# Side chains at a nanobody interface with a TRAPP subunit 2-like protein

The target is trafficking protein particle complex subunit 2-like protein from Dictyostelium discoideum: MKKIVCVAIVGKGNNPLFIQDFSSSITDENKLKLHYIVHCSLDIIEDKPGSNKKLPSDMYLGLLYPTEDYKVYGYLTNTKIKFIIVVLDTSDIKDSDLKLFFKRLQTLFINTTSNPFYKPNSKVESKKFLQEVTNLVPSL

The starting binder is a 116-residue nanobody (VHH): QLQLVESGGGLVQAGGSLRLSCTASGSTDIMGWFRQGPGKEREFVAYIFVSSGSTYYADSVKGRFTISRDNAKNTLYLQMNSLKSEDTAVYYCAAIGRSTGGRIVWGKGTRVTVSS

Structure prediction before any mutation:
Amino acid sequence: MKKIVCVAIVGKGNNPLFIQDFSSSITDENKLKLHYIVHCSLDIIEDKPGSNKKLPSDMYLGLLYPTEDYKVYGYLTNTKIKFIIVVLDTSDIKDSDLKLFFKRLQTLFINTTSNPFYKPNSKVESKKFLQEVTNLVPSL
Amino acid sequence: QLQLVESGGGLVQAGGSLRLSCTASGSTDIMGWFRQGPGKEREFVAYIFVSSGSTYYADSVKGRFTISRDNAKNTLYLQMNSLKSEDTAVYYCAAIGRSTGGRIVWGKGTRVTVSS
């Protein structure tokens, strides 16, 4: 059973670089709601203490907010890239597991954006990256 | 209550172009287009994040359709090029945001018919 419903990576200008749902029964309407949930997370991240300052290292933000059906977790790099995951509200996930998941996701992102053909701050449309994230999702 | 009013539907020959419009009565965070073809479920076409201008498209319309927005007029557009018979559908404007309490608001729809 997948705990993660959506994975998002958002650039420093609050531009979506990657958004993917992982629910087997998601409707197109629910996909729009998931994208809205990701959008709302950006405001919450900006309100976190220290988010507007140059950071010495990457920062696990923890639970950003719960919704009726979901919990939303965040991670902010020192380059202001935002990683957001949306999980089922009924999930019982330890912070250590979430930190590990975000670090693995960050590694996948760095590997794909280090490709000389990748244009900085652009959408990540690599099929290989999508497959790697898809394979990572069940590990939580 | 947020209201969405679509216009621009009509009959067009295959290979042709059409532009749909949707005017919103209030603020939104994401606006988009869905469509429902004969005997089919409503499906996603495209949406745009109002603040960043970022866009997302269904694979079936990528390269042919362009979503855009005029912020001053609070109006969403869908430019449809290289139309095919399978694009025949009722097209619905959709919006979500703080003003809608996080719920999707739908327009009444505008019919597009693509003839061969």

The site is mostly a helical stretch of the target, running from acidic D28 and E29 through L32, K33, H35 and Y36 to H39 and on to D43. In the starting design, binder residues I30, F34, Y47, I96 and I104 gather around target L32, while others reach the target's loops at P16 and K123. Numbering is sequential along each chain and follows no antibody scheme.

All structures and outcomes here are predictions, with no experimental measurements behind them.

## Trial 1: I96L

I96L is predicted to bind more weakly than the starting design. Binder I96 sits against target L32, K33 and Y36, and with leucine the model cannot place the nanobody reliably. The two side chains are equal in size and similarly hydrophobic, so the position of the branch may matter in this setting.

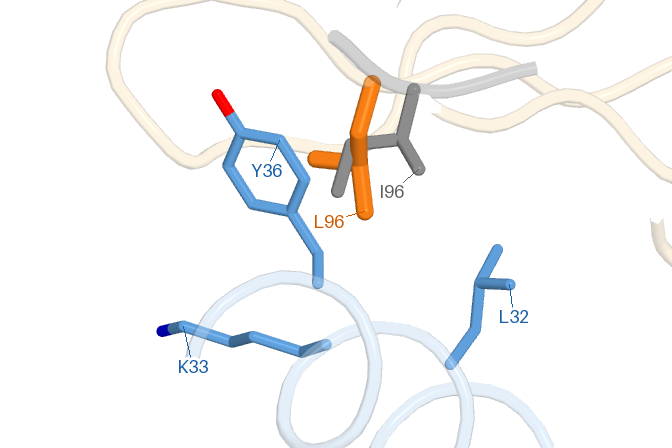
I96L beside target L32, K33 and Y36, with the old side chain in gray, the new one in orange and target residues in blue. These views use one predicted model apiece and draw its polar contacts as dashes; only those that persist from model to model count as bonds in the text.

## Trial 2: R98M

R98M also comes out behind the start in the prediction. Binder R98 forms a salt bridge with target D43 and a backbone hydrogen bond to Y36. Methionine is long but uncharged, so losing the salt bridge is a plausible cause, although the mutant's pose is too uncertain to check.

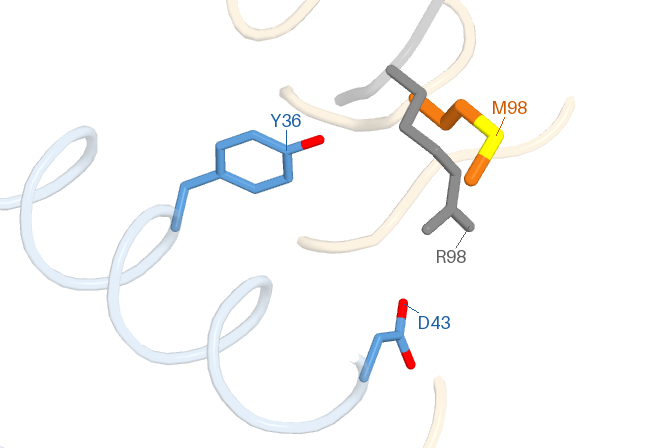
R98M with target Y36 and D43.

## Trial 3: D29Y and S52L

With D29Y and S52L together, predicted binding is far weaker. Binder D29 lies against target Y36 and H39, while S52 only grazes N14. Both mutations replace a small polar side chain with a bulkier one, and no dependable pose results. Crowding could explain this, but neither mutation can be singled out.

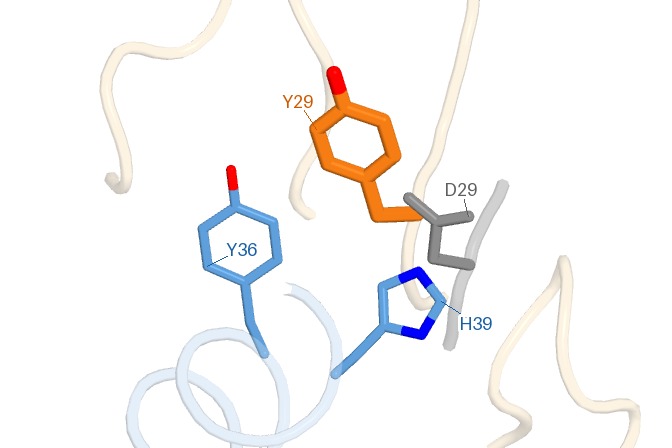
D29Y with target Y36 and H39.

## Trial 4: Y47L

Y47L leaves predicted binding about the same, so the starting design remains the current lead. Leucine keeps the tyrosine's contacts with target L32 and H35 but gives up the hydrogen bond to H35. Elsewhere, binder R42 settles against target E29 and F44 against K31, while I104 leaves E29 and binder E43 nears the like charge of target D28. These gains and losses may cancel.

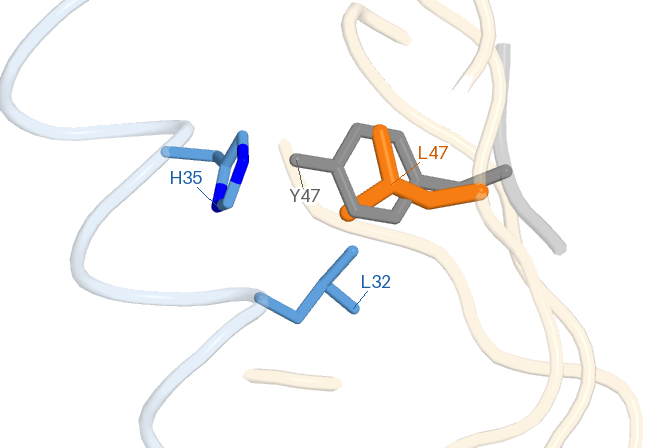
Y47L with target L32 and H35.

## Trial 5: I30M

The modelled interaction gets weaker with I30M. Binder I30 fits against target L32, H35 and Y36, whereas the methionine variant has no clear docking position. A longer, more flexible chain may fit less neatly against the helix than a compact, branched one.

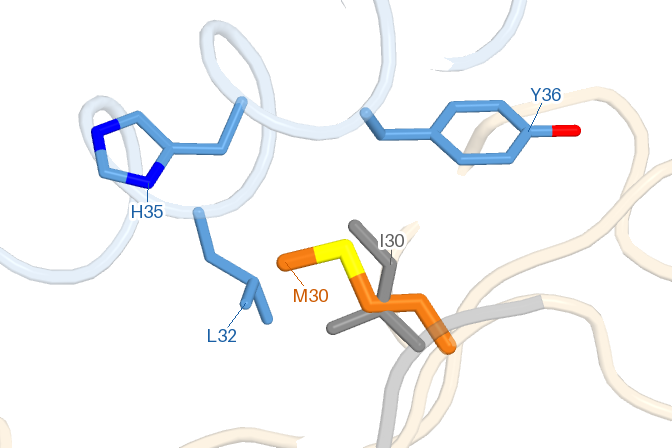
I30M with target L32, H35 and Y36.

## Trial 6: S52D and G102L

S52D with G102L comes out slightly ahead in the prediction and becomes the current lead. Binder G102 only brushes target Y36, but leucine lies against Y36, I37 and T67. Position 52 stays marginal, trading a faint touch on target N14 for one on H39.

Binder D29 gains a hydrogen bond to target Y36 while losing contact with H39. Binder F49 also leaves target P16, and T55 loses its backbone hydrogen bond to K123. The added hydrophobic contact may outweigh these losses, but the result belongs to the pair, and both are carried forward.

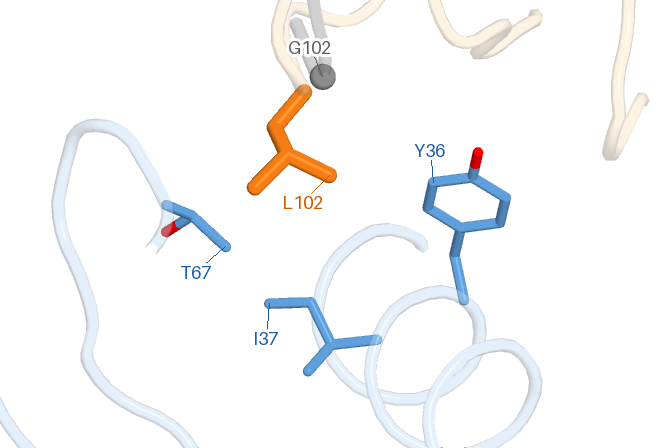
G102L with target Y36, I37 and T67, the old binder laid onto the new pose.

## Trial 7: Y47H and L102K

Combining Y47H and L102K makes the design far less likely to bind than the current lead, by the model. Binder Y47 touches target L32 and hydrogen-bonds to H35, and L102 covers Y36, I37 and T67. The mutant cannot be placed with confidence. A smaller polar ring and a charged side chain may both suit these largely nonpolar contacts poorly.

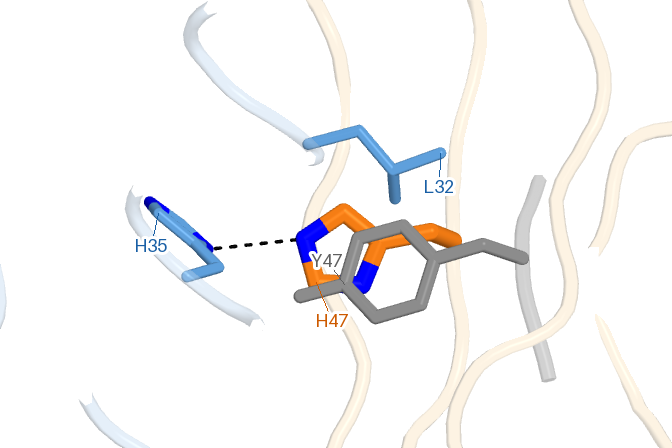
Y47H with target L32 and H35.

## Trial 8: I96L and L102V

Predicted binding is weaker with I96L and L102V. Binder position 96 keeps target L32 and Y36 but loses K33, and the shorter valine at 102 keeps I37 and T67 but loses Y36. Binder G97 and R98 gain backbone hydrogen bonds to target Y36, and R103 gains a salt bridge with target E68. These polar additions apparently do not make up for the thinner packing.

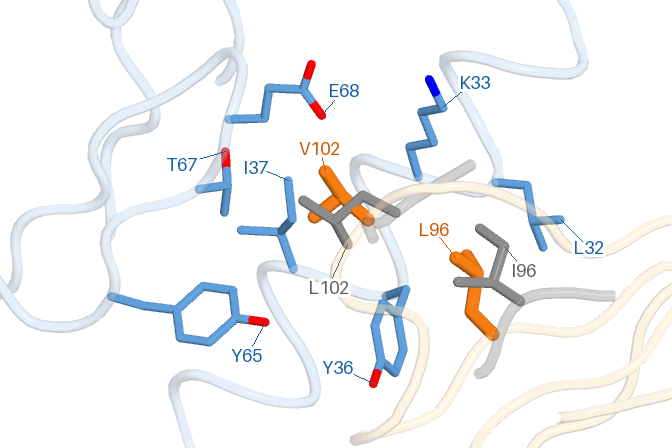
L102V and I96L among target residues including L32, K33, Y36, I37, T67 and E68.

## Trial 9: D29A and I30G

D29A with I30G falls far behind in the prediction. In the current lead, binder D29 hydrogen-bonds to target Y36, and I30 rests on L32 and Y36. The mutations strip away both the carboxylate and the hydrophobic side chain, and glycine may also loosen the loop. With no trustworthy pose, their shares of the loss are unknown.

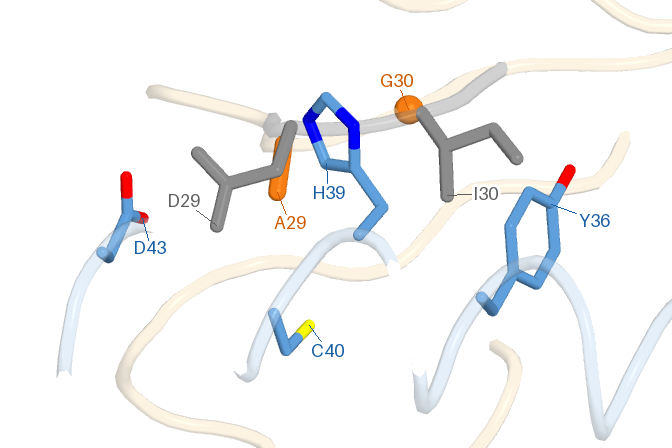
D29A and I30G with target Y36, H39, C40 and D43, the old binder laid onto the new pose.

## Trial 10: I96L

On the current lead, I96L alone makes little difference to predicted binding and is not kept. Leucine reaches target L32, K33 and Y36 just as isoleucine does, and binder L102 adds a backbone hydrogen bond to K33.

The same mutation is unfavorable in trial 1, so its effect seems to depend on the surrounding sequence. This result also points to L102V, alone or in combination with L96, as the source of the loss in trial 8.

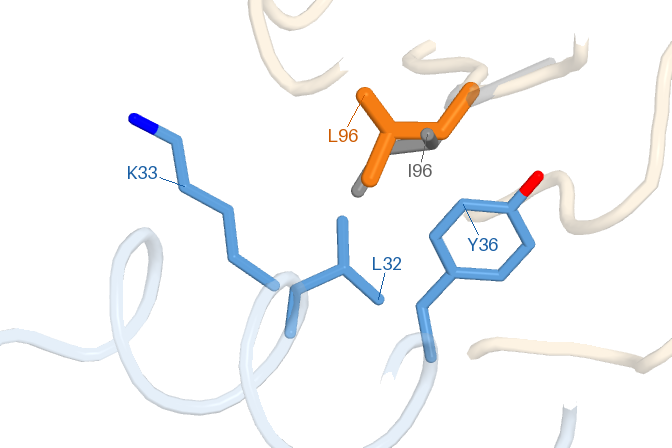
I96L with target L32, K33 and Y36.

## Trial 11: F49H

F49H is predicted to bind much more weakly. In the current lead, binder F49 lies against target H35 and H39, and the histidine variant finds no convincing pose. Histidine keeps a flat ring but is smaller and more polar, which suggests that these target histidines favor a nonpolar partner here.

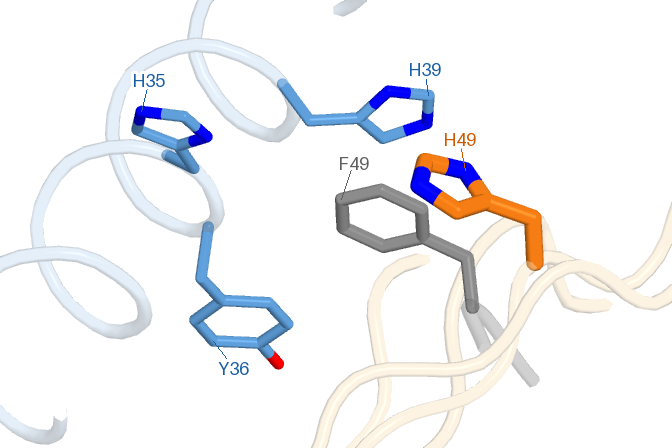
F49H with target H35, Y36 and H39.

## Trial 12: D29W

The modelled interaction gets far weaker with D29W. Binder D29 both touches and hydrogen-bonds to target Y36. Tryptophan removes the carboxylate and adds a large ring system, leaving the pose unresolved. Lost polar chemistry would fit all the substitutions tried here, small alanine included, though only tryptophan is tested alone.

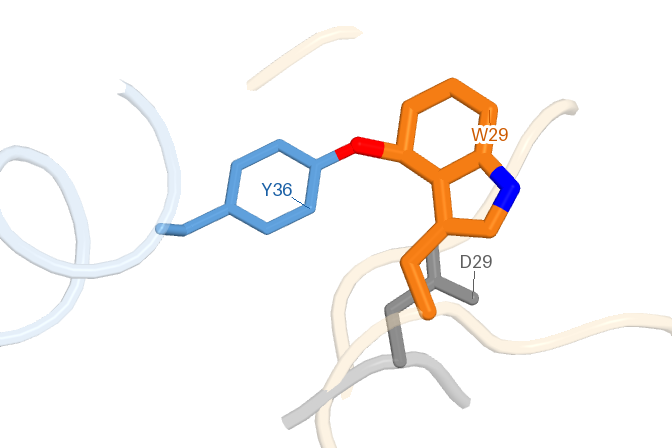
D29W with target Y36.

## Trial 13: F49N and L102N

With F49N and L102N, the nanobody is much less likely to bind, by the model. Binder F49 meets target H35 and H39, and L102 meets Y36, I37 and T67. Asparagine offers little hydrophobic surface and is costly to bury without hydrogen-bond partners. That could matter at either position, but the mutant yields no reliable structure to inspect.

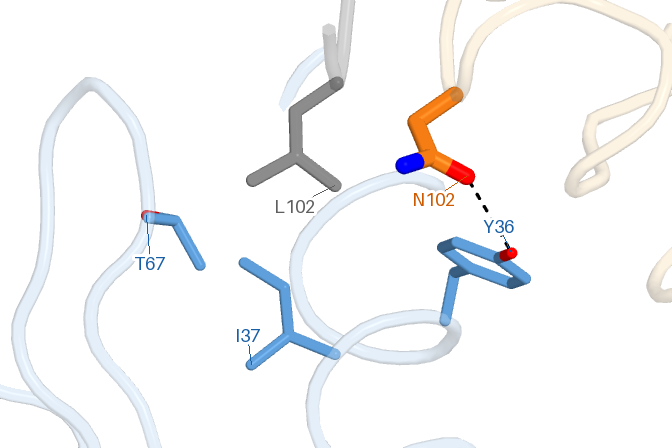
L102N with target Y36, I37 and T67.

## Trial 14: R98K

R98K is predicted to bind more tightly and becomes the current lead. Unlike in the starting design, binder R98 has no consistent target contact by this stage, and neither does the lysine that replaces it. The positive charge is retained on a smaller group, but the contacts do not explain the gain.

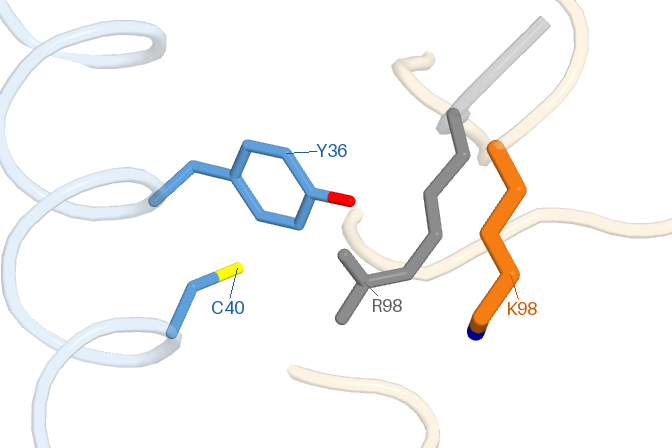
R98K with target Y36 and C40.

## Trial 15: I30V

Predicted binding is far stronger with I30V, which joins the current lead. Valine is one carbon smaller than isoleucine yet still meets target L32 and Y36. Elsewhere, binder F49 gains contact with target H35, S51 hydrogen-bonds to H39 and Y56 reaches P16, while F44 loses K31.

A smaller branched side chain may let the neighboring surface seat better. That reading fits the setback with longer methionine, and also the one involving glycine, which leaves no side chain to make contact.

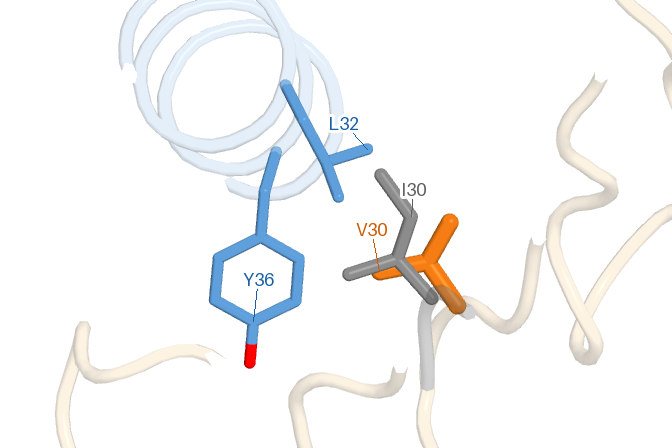
I30V with target L32 and Y36.

## Trial 16: F49Y

F49Y comes out far behind the current lead in the prediction. Binder F49 now nestles against target H35, Y36 and H39, and adding just a hydroxyl leaves the model without a settled pose. The group may lack room or a hydrogen-bond partner. As with histidine and asparagine, extra polarity seems unwelcome here.

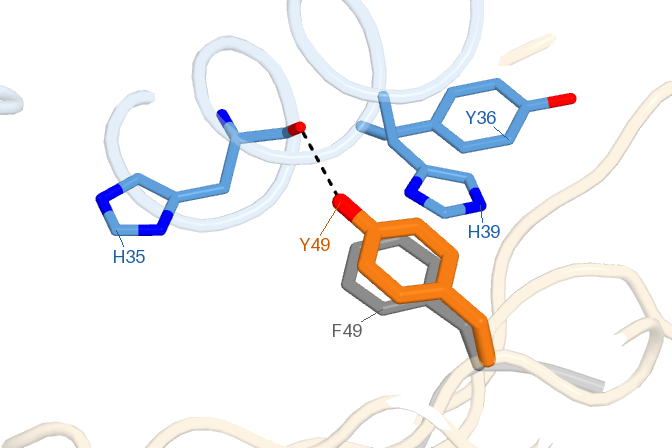
F49Y with target H35, Y36 and H39.

## The final design: I30V, S52D, R98K and G102L

The best design overall is the one from trial 15: QLQLVESGGGLVQAGGSLRLSCTASGSTDVMGWFRQGPGKEREFVAYIFVSDGSTYYADSVKGRFTISRDNAKNTLYLQMNSLKSEDTAVYYCAAIGKSTGLRIVWGKGTRVTVSS

It is predicted to bind far more tightly than the start, with moderate confidence in the modelled interface.

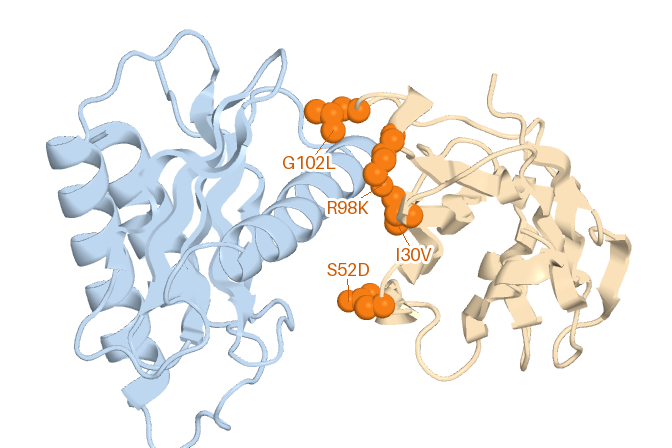
The whole final complex, with the target in pale blue, the binder in pale orange and side chains that differ from the start as orange spheres.

## What this target wants from a binder

The predictions favor closely fitted hydrophobic side chains along the target helix from L32 to H39. On the binder, that means compact valine at 30 against target L32 and Y36, phenylalanine at 49 against H35, Y36 and H39, and probably leucine at 102 to span Y36, I37 and T67. Isoleucine is the safer choice at 96, where tolerance of leucine depends on the background. Position 47 accepts tyrosine or, in the starting design, leucine.

Around this core, the favored design has small polar residues, with binder D29 hydrogen-bonding to target Y36 and S51 to H39. Lysine is preferred over arginine at 98 for no evident structural reason. Binder F34, F44, I104 and W106 cover the end of the site around target D28 and E29, although no trial tests them.

The predictions argue against a bulky aromatic at 29, a long side chain at 30 and added polarity at 49. On the less direct evidence of paired mutations, they also disfavor glycine at 30, histidine at 47, and a shorter, polar or charged residue at 102.